The surface that this antibody Fv covered on its target, a SUKH-3 domain-containing protein from Actinomycetes, was built from helices, strands and loops. It combined a nonpolar patch of cysteine, leucine, proline, valine and tryptophan with several acidic stretches and a scattering of histidines and arginines.

The target sequence was: MDLDVSSESRAALAAQGWTKDRSVDVSALIGRLEAVGFRVDDWMRGVLGSLVGIRVSPVNEDGVNFQNGDPFVVDPLAIGVRHFSEARELQDRFKVTFCPLGWWLCRSHVYFSTEGPVVASLPGVIWHVGSTLSEAIDMMLLGNRPLVRLLSEDGMESRDF

The starting design was: VH: EVHLLESGGNLVQPGGSLRLSCAASGFIIRRRTISWVRQAPGKGLEWVSGVNFPLNRIDYADAVKGRFTITRDNSKNTLYLQMNSLRAEDTAIYYCAKDYDEGSPKSLGSWGQGTLVTVSS VL: DIQMTQSPSSLSASVGDRVTITCQASQDTRGYLAWYQQKPGKAPELRIYDATDLVTGVPSRFSGSGSGTDFTFTISSLQPEDIATYYCQQAKGVPLTFGPGTKVDIK

Predicted complex (target, then binder):
């Protein structure tokens, strides 16, 4: 699967063994996600097959938009199996079908969708990571935009996509 | 190796003030969620306050709101808890705690040894 | 605010016994629940995070289970070094809240 990411992001993924032809067998993994209640379409299967097991440190830990020393880790089972009620709340709120992807900043749970949006969920806050998967990967690896809060526990910010 | 060292606990009269310090080593304090948790003698654990990463939002328990203030000195890798208008019910061991690297930021993975605050006439 | 309860408040068991502690939250925690062990005179130590996951290096005799609002902490074979007070904690939102604790002793 070819990802429409920046050349800098592509280099960072490649340094961790990723190629456009990478395809890991994710059938057992998807079976476990579906048993919990996720719906994983063919495009989502392709994404997981390309990325599962990839771990990438941020390109710049002290960026002007925000500081991040936490890697992006593609491990959908680590978050999806236990936290399905979190995913259901996100799907109901944002009207998209989410699939778990892995972890990012502050061990947030990253969910992606065929509709495009990618969010990262923490207790008490939801980040907009990107409007497409490729935009979200660039965000997570490069920190190229300010963090956008979609929801905060203090109730000060709330917005739709 | 991750370490947290609290200091500044003392005997103080009601209405008095203290400043607690939490010196961190083995990690960069501005890049983690840090909490203050207290334990009154013979009692359970009570969360007091914390600073969240990456938003740097500071939250306080209702019992201490308006009296306690967190500050952070990143150059010294140290978090402070300024405690004013102290009351007898503030008597406790005060711990600082760092999030857990592999869990949610509100799980408290590393703890200091605590510093004792006694508020007594 | 999410209120936390634990049961029992204390227990005594023999070395090798299975020990079970329960914890209830007043609201759905979305799987964000932690268990701490506090030995006498020591700081608490995280043993379980996200309801079921063992902290690296924690012995496999410790386990956590449950979801939503109802959680269980189990020691499959109690050892002398497990004498402690155990606390659950919801990690879903501020204020963070702890259960009242369960004191575990050896007979």
């Amino acid at each position: 699967m070819d990802l429409d990411v920046s050349s800098e992001s592509r280099a960072a993924l490649a340094a961790q063994g990723w190629t456009k032809d990478r395809s890991v067998d994710v059938s057992a993994l998807i079976g476990r996600l579906e048993a919990v209640g996720f719906r994983v379409d063919d495009w989502m299967r392709g994404v997981l097959g390309s990325l599962v097991g990839i771990r990438v440190s941020p390109v710049n830990e002290d960026g002007v938009n925000f500081q991040n020393g936490d890697p992006f880790v593609v491990d959908p089972l680590a978050i999806g199996v236990r936290h399905f009620s979190e995913a259901r709340e996100l799907q109901d709120r944002f009207k998209v079908t989410f699939c778990p992807l892995g972890w990012w900043l502050c061990r947030s749970h990253v969910y992606f969708s065929t509709e495009g949006p990618v969010v990262a969920s923490l207790p008490g806050v939801i980040w907009h990571v990107g409007s497409t998967l490729s935009e979200a990967i660039d965000m997570m690896l490069l920190g190229n935009r300010p963090l956008v809060r979609l929801l905060s526990e203090d109730g000060m910010e709330s917005r739709d996509f | 190796e991750v370490h947290l060292l609290e200091s500044g606990g003392n005997l103080v009269q009601p209405g008095g003030s203290l400043r607690l310090s939490c010196a961190a080593s083995g990690f960069i304090i501005r890049r983690r969620t840090i909490s203050w948790v207290r334990q009154a003698p013979g009692k359970g654990l009570e969360w007091v306050s914390g600073v969240n990463f990456p938003l740097n939002r500071i939250d306080y328990a209702d019992a201490v709101k308006g009296r306690f203030t967190i500050t952070r000195d990143n150059s010294k890798n140290t978090l402070y808890l300024q405690m004013n208008s102290l009351r007898a019910e503030d008597t406790a061991i005060y711990y600082c705690a760092k999030d857990y690297d592999e869990g949610s930021p509100k799980s408290l993975g590393s703890w200091g040894q605590g510093t004792l605050v006694t508020v007594s006439s | 605010d999410i209120q936390m309860t634990q049961s029992p408040s204390s227990l005594s068991a023999s070395v090798g016994d299975r020990v079970t502690i329960t914890c209830q939250a007043s609201q759905d925690t979305r799987g964000y629940l932690a268990w701490y062990q506090q030995k006498p005179g020591k700081a608490p130590e995280l043993r379980i995070y996200d309801a079921t996951d063992l902290v690296t290096g924690v012995p496999s005799r410790f386990s956590g289970s449950g979801s939503g609002t109802d959680f269980t902490f189990t020691i499959s074979s109690l050892q002398p070094e497990d004498i402690a007070t155990y606390y659950c904690q919801q990690a879903k939102g501020v204020p963070l809240t702890f259960g009242p604790g369960t004191k575990v002793d050896i007979k």

Every structure and binding call here came from computation, and none from experiment. Residues are numbered sequentially along each chain rather than by an antibody scheme. Binder residues carry the prefix VH or VL, and unprefixed residues belong to the target.

At the start, arginines in CDR-H1 and CDR-H2 paired with the target's E61, D62, D70 and D154, while VH F53, VH P54 and VH L55 lay against the patch around C106 and W127. CDR-H3 met L122 and P123, and VL covered the stretch from R82 to E89. Each candidate was made from the best design so far, called the template, and compared with it.

The first candidate, VL Y32L with VL G93A, was predicted to bind far more weakly than the template. In CDR-L1, VL Y32 had rested against the target's H83, E86, H109 and P123 and hydrogen-bonded to E86 and H109, whereas VL G93 in CDR-L3 only grazed E153. Leucine has neither the flat ring nor the hydroxyl of tyrosine, a plausible cause of the loss. However, the candidate could not be placed reliably on the target, and the two effects could not be separated. Neither substitution was kept.

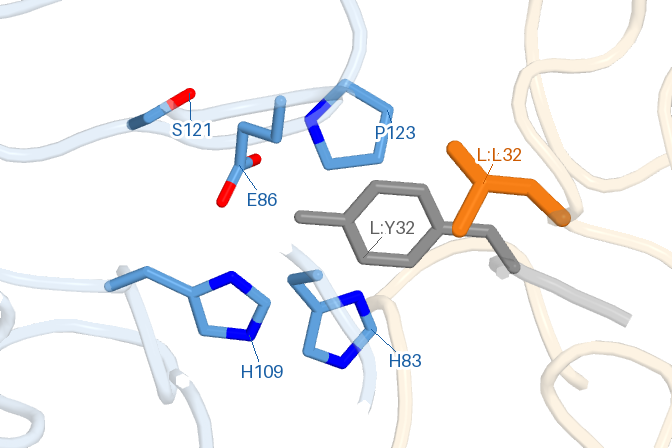
VL Y32L is shown with the old side chain in gray, the new one in orange, and target H83, E86, H109 and P123 in blue. These views use one predicted model apiece and draw its polar contacts as dashes; the discussion ignores those that don't recur across predictions.

For VH R31G with VH R57K, the computed call was weakened binding. VH R31 in CDR-H1 had formed salt bridges with E61 and D62, and VH R57 in CDR-H2 had paired with D154 and hydrogen-bonded to S152. Glycine removes the charge outright, while lysine keeps it but lacks arginine's broad hydrogen-bonding group. With no dependable model of the new complex, either could have been responsible, and the template stood.

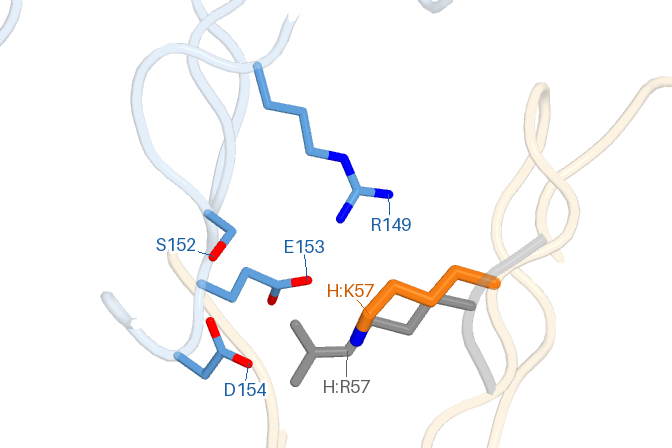
VH R57K is shown beside target R149, S152, E153 and D154.

VL Y32I with VL V94R was predicted to strongly disfavor complex formation. VL V94 in CDR-L3 had no consistent target contact to lose, but the branched isoleucine gave up the tyrosine's means of bonding to E86 and H109. That suggested the tyrosine mattered, although the added arginine might have done its own harm. No trustworthy arrangement emerged, and the pair was dropped.

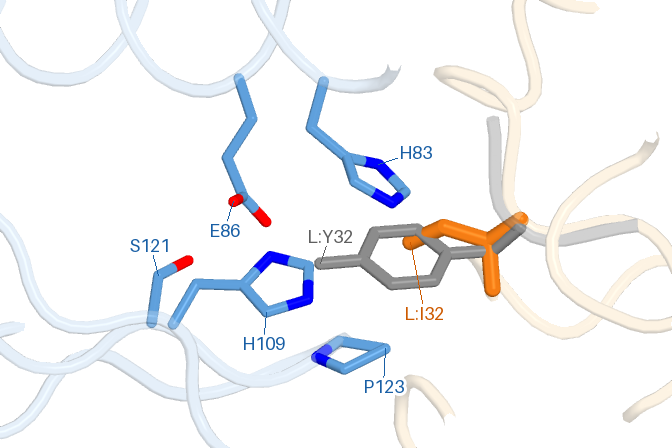
VL Y32I is overlaid on the earlier design's pose, among target H83, E86, H109 and P123.

The candidate carrying VH E102D and VL Y32F was expected to bind more weakly than the template. VH E102 in CDR-H3 had only brushed W103 and R107. Phenylalanine preserved the ring of VL Y32 and removed its hydroxyl, so this milder setback hinted that both parts contributed. That reading was tentative, given the accompanying substitution and an uncertain binding geometry. The template was retained.

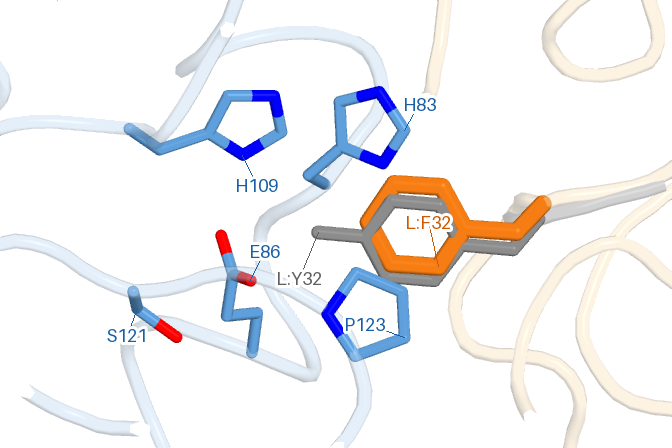
VL Y32F is shown with target H83, E86, H109, S121 and P123.

For VH P105K with VL D53E, the prediction was greatly weakened binding. VH P105 in CDR-H3 had sat against L122, and VL D53 in CDR-L2 had formed a salt bridge with R82. Lysine put a flexible, charged chain where a rigid, nonpolar ring had met a leucine, while glutamate merely lengthened an acid. The proline's loss looked more disruptive on chemical grounds, but no reliable structure was available to confirm it. Both were discarded.

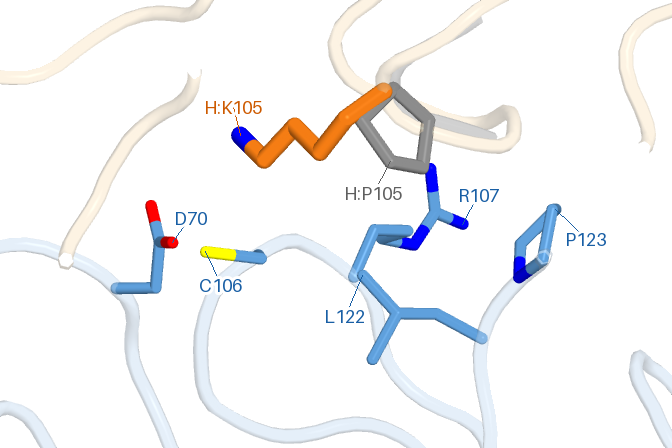
VH P105K is shown near target C106, R107, L122 and P123.

VL Y32Q, made alone, was computed to disfavor complex formation heavily. The candidate had no well-defined position on the target and was set aside, but this time the loss belonged to a single substitution. Glutamine can donate and accept hydrogen bonds, so polarity alone was apparently insufficient. The site probably needed a ring to fill the space by H83 and P123 while holding a hydroxyl toward E86 and H109.

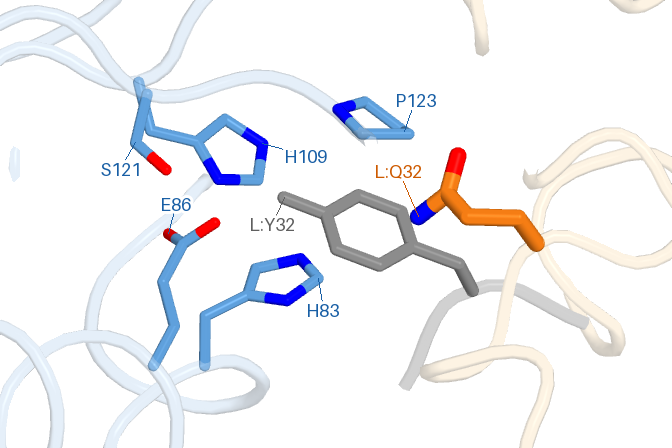
VL Y32Q is shown among target H83, E86, H109, S121 and P123.

The VL R30H candidate was predicted to bind far more strongly than the template. In CDR-L1, the arginine had lain against E89 and formed a salt bridge with it. Histidine kept the backbone hydrogen bond to H83, hydrogen-bonded to E89, and nestled against S85, E86 and E89. A compact ring seemingly fitted this helix better than a long, charged chain. Across the interface, VH R57 also switched its salt bridge from D154 to E153, so the benefit may not have been wholly local. This candidate became the template.

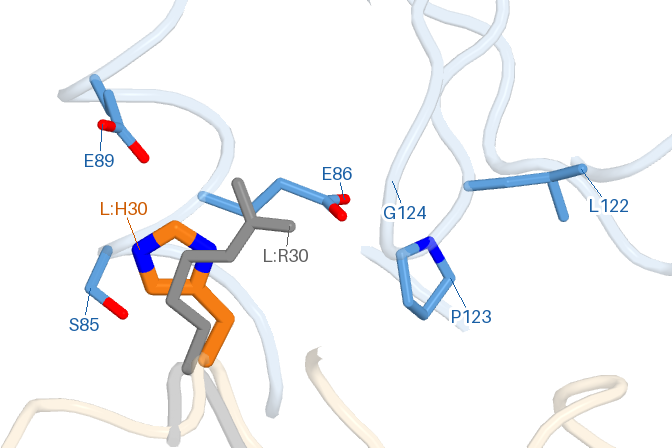
VL R30H is shown with target S85, E86, E89 and P123.

For VH R30I with VL Y32L, the modelled call was much weaker binding. VH R30 in CDR-H1 made only glancing contact with Q67 in this template, whereas VL Y32 still held its packing and its hydrogen bonds to E86 and H109. No convincing complex was obtained, but the earlier results made the missing tyrosine the likelier cause. Neither substitution went forward.

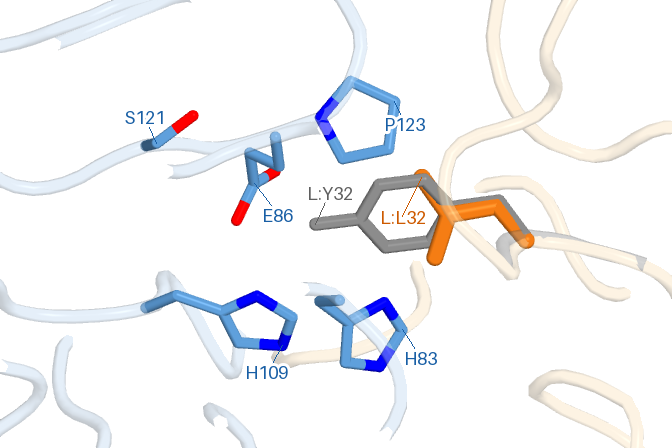
VL Y32L is superimposed on the earlier design's pose, beside target H83, E86, H109 and P123.

VL T52A with VL G93S was predicted to favor complex formation. In CDR-L2, alanine gave up the threonine's hydrogen bond to R82 and rested against that arginine instead, while VL D50 gained a backbone hydrogen bond to it. The smaller side chain may have let R82 settle closer to the loop. VL S93 skimmed E153 just as the glycine had, though an effect on loop shape could not be excluded. Both entered the template.

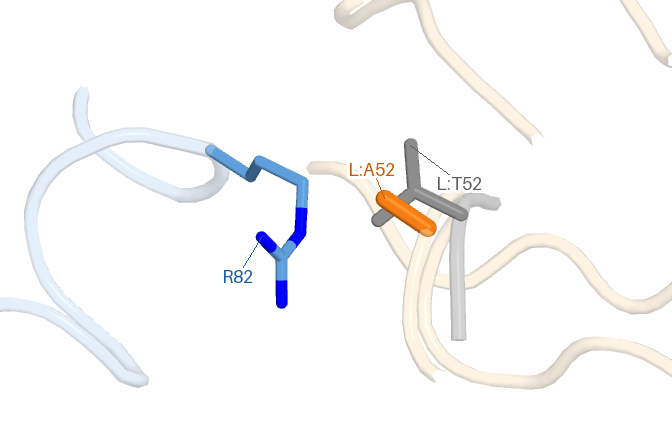
VL T52A is shown next to target R82.

The candidate with VL D28Y and VL H30L was expected to show far weaker binding than the template. VL D28 in CDR-L1 had hydrogen-bonded to S85, but the bulky tyrosine found no stable partner. Leucine touched E89 while losing the histidine's backbone bond to H83 and its fit against S85 and E86. Together they appeared to loosen the loop from a helix better served by compact polar groups, and they were rejected.

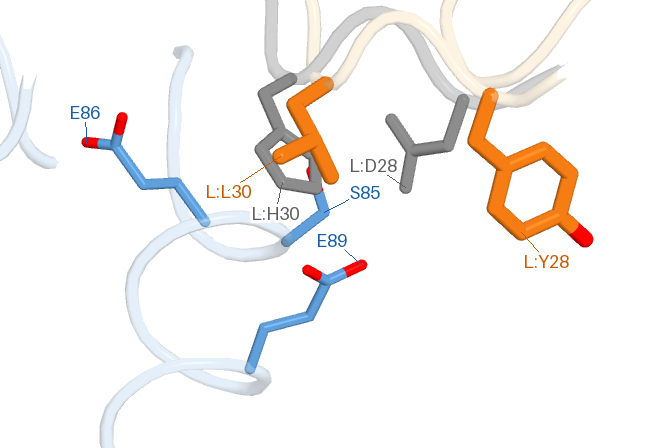
VL H30L and VL D28Y are shown with target S85, E86 and E89.

For VH L55I with VL D53E, predicted binding was essentially unchanged. In CDR-H2, isoleucine traded the leucine's contact with V125 for one with W127 and added a backbone hydrogen bond to R149. VL E53 preserved the salt bridge to R82. Both sites seemed to tolerate similar chemistry, which pointed to VH P105K as the main problem when VL D53E was tried before. With nothing gained, the template stayed.

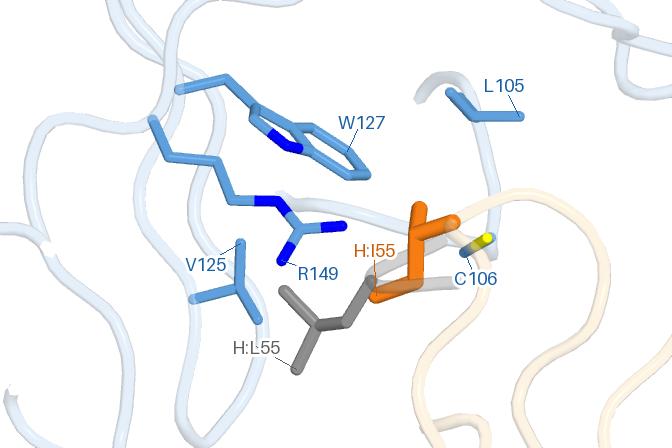
VH L55I is shown with the old binder laid onto the new pose, near target V125, W127 and R149.

VH R31K with VH D99E was computed to favor complex formation. In the template, VH R31 paired only with D62, whereas lysine reached both E61 and D62. VH D99 in CDR-H3 had lacked a steady partner, and glutamate, longer by a methylene, formed a salt bridge with R107. The loop's other contacts shifted too: VH Y100 and VH G103 took over backbone hydrogen bonding to R107 from VH E102, and VH K106 lost its packing against P123. Better charge pairing was a reasonable explanation, though neither substitution could claim it alone. Both were carried forward.

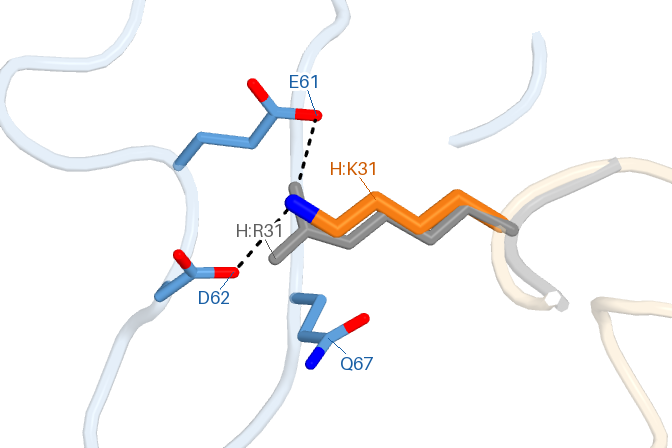
VH R31K is shown beside target E61, D62 and Q67.

The candidate combining VH S104N and VH K106R was predicted to bind more strongly than the template. In CDR-H3, asparagine lay against P123 as the serine had. Arginine retained the lysine's salt bridge to E153 and packed against P123, in place of a hydrogen bond to that residue's backbone. The larger, flat-ended side chains may have covered the proline better, but the contacts explained the gain only in part. This pair joined the template.

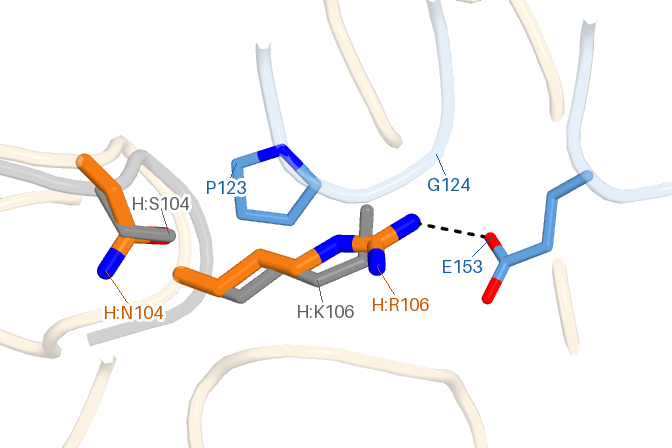
VH K106R and VH S104N are shown with target P123, G124 and E153.

For VH R57K with VH R106K, the computed call was weaker binding. VH K57 still touched D154 but lost the arginine's salt bridges to E153 and D154, and VH P54 lost contact with L122. VH K106 kept its contacts with P123 and E153. The visible damage thus centered on CDR-H2, where arginine probably spanned neighboring acids more readily, although the reversal in CDR-H3 could also have contributed. The pair was not adopted.

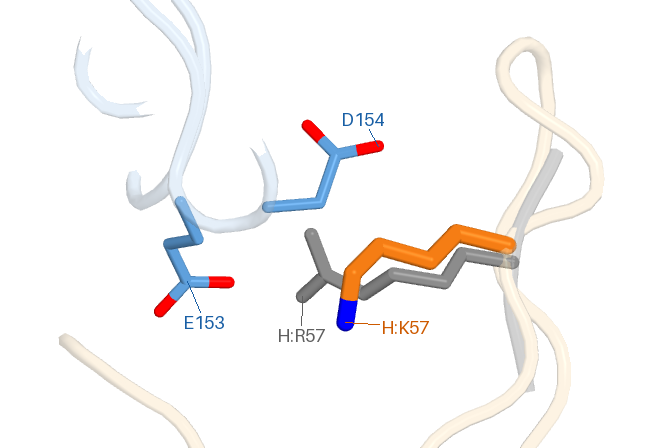
VH R57K is shown next to target E153 and D154.

The best design overall was therefore the template carrying VH R31K, VH D99E, VH S104N, VH K106R, VL R30H, VL T52A and VL G93S. It was predicted to bind far better than the starting design, with a confidently modelled interface.

Its sequence was: VH: EVHLLESGGNLVQPGGSLRLSCAASGFIIRKRTISWVRQAPGKGLEWVSGVNFPLNRIDYADAVKGRFTITRDNSKNTLYLQMNSLRAEDTAIYYCAKEYDEGNPRSLGSWGQGTLVTVSS VL: DIQMTQSPSSLSASVGDRVTITCQASQDTHGYLAWYQQKPGKAPELRIYDAADLVTGVPSRFSGSGSGTDFTFTISSLQPEDIATYYCQQAKSVPLTFGPGTKVDIK

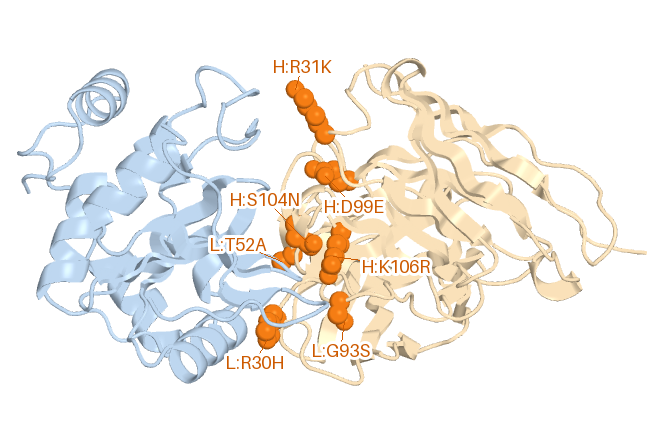
The whole final complex is shown with the target in pale blue, the binder in pale orange, and side chains that differ from the start as orange spheres.

Against this target, the predictions most clearly favored two CDR-L1 residues: tyrosine at VL 32, bonding to E86 and H109, and histidine at VL 30, lying along the helix from S85 to E89. They also favored charges placed to reach their partners, with lysine at VH 31 for E61 and D62, arginines at VH 57 and VH 106 for the E153 and D154 loop, glutamate at VH 99 for R107, and either acid at VL 53 for R82. A small alanine at VL 52 and asparagine at VH 104 accompanied gains, though these preferences, like the charge preferences, came from paired substitutions. Nonpolar side chains at VH 53 to 55 and proline at VH 105 covered the patch around C106, L122 and W127. The predictions argued above all against replacing VL Y32, and more tentatively against bulky or nonpolar replacements at VL 28 and VL 30, lysine at VH 57 or VH 105, and removing the positive charge at VH 31.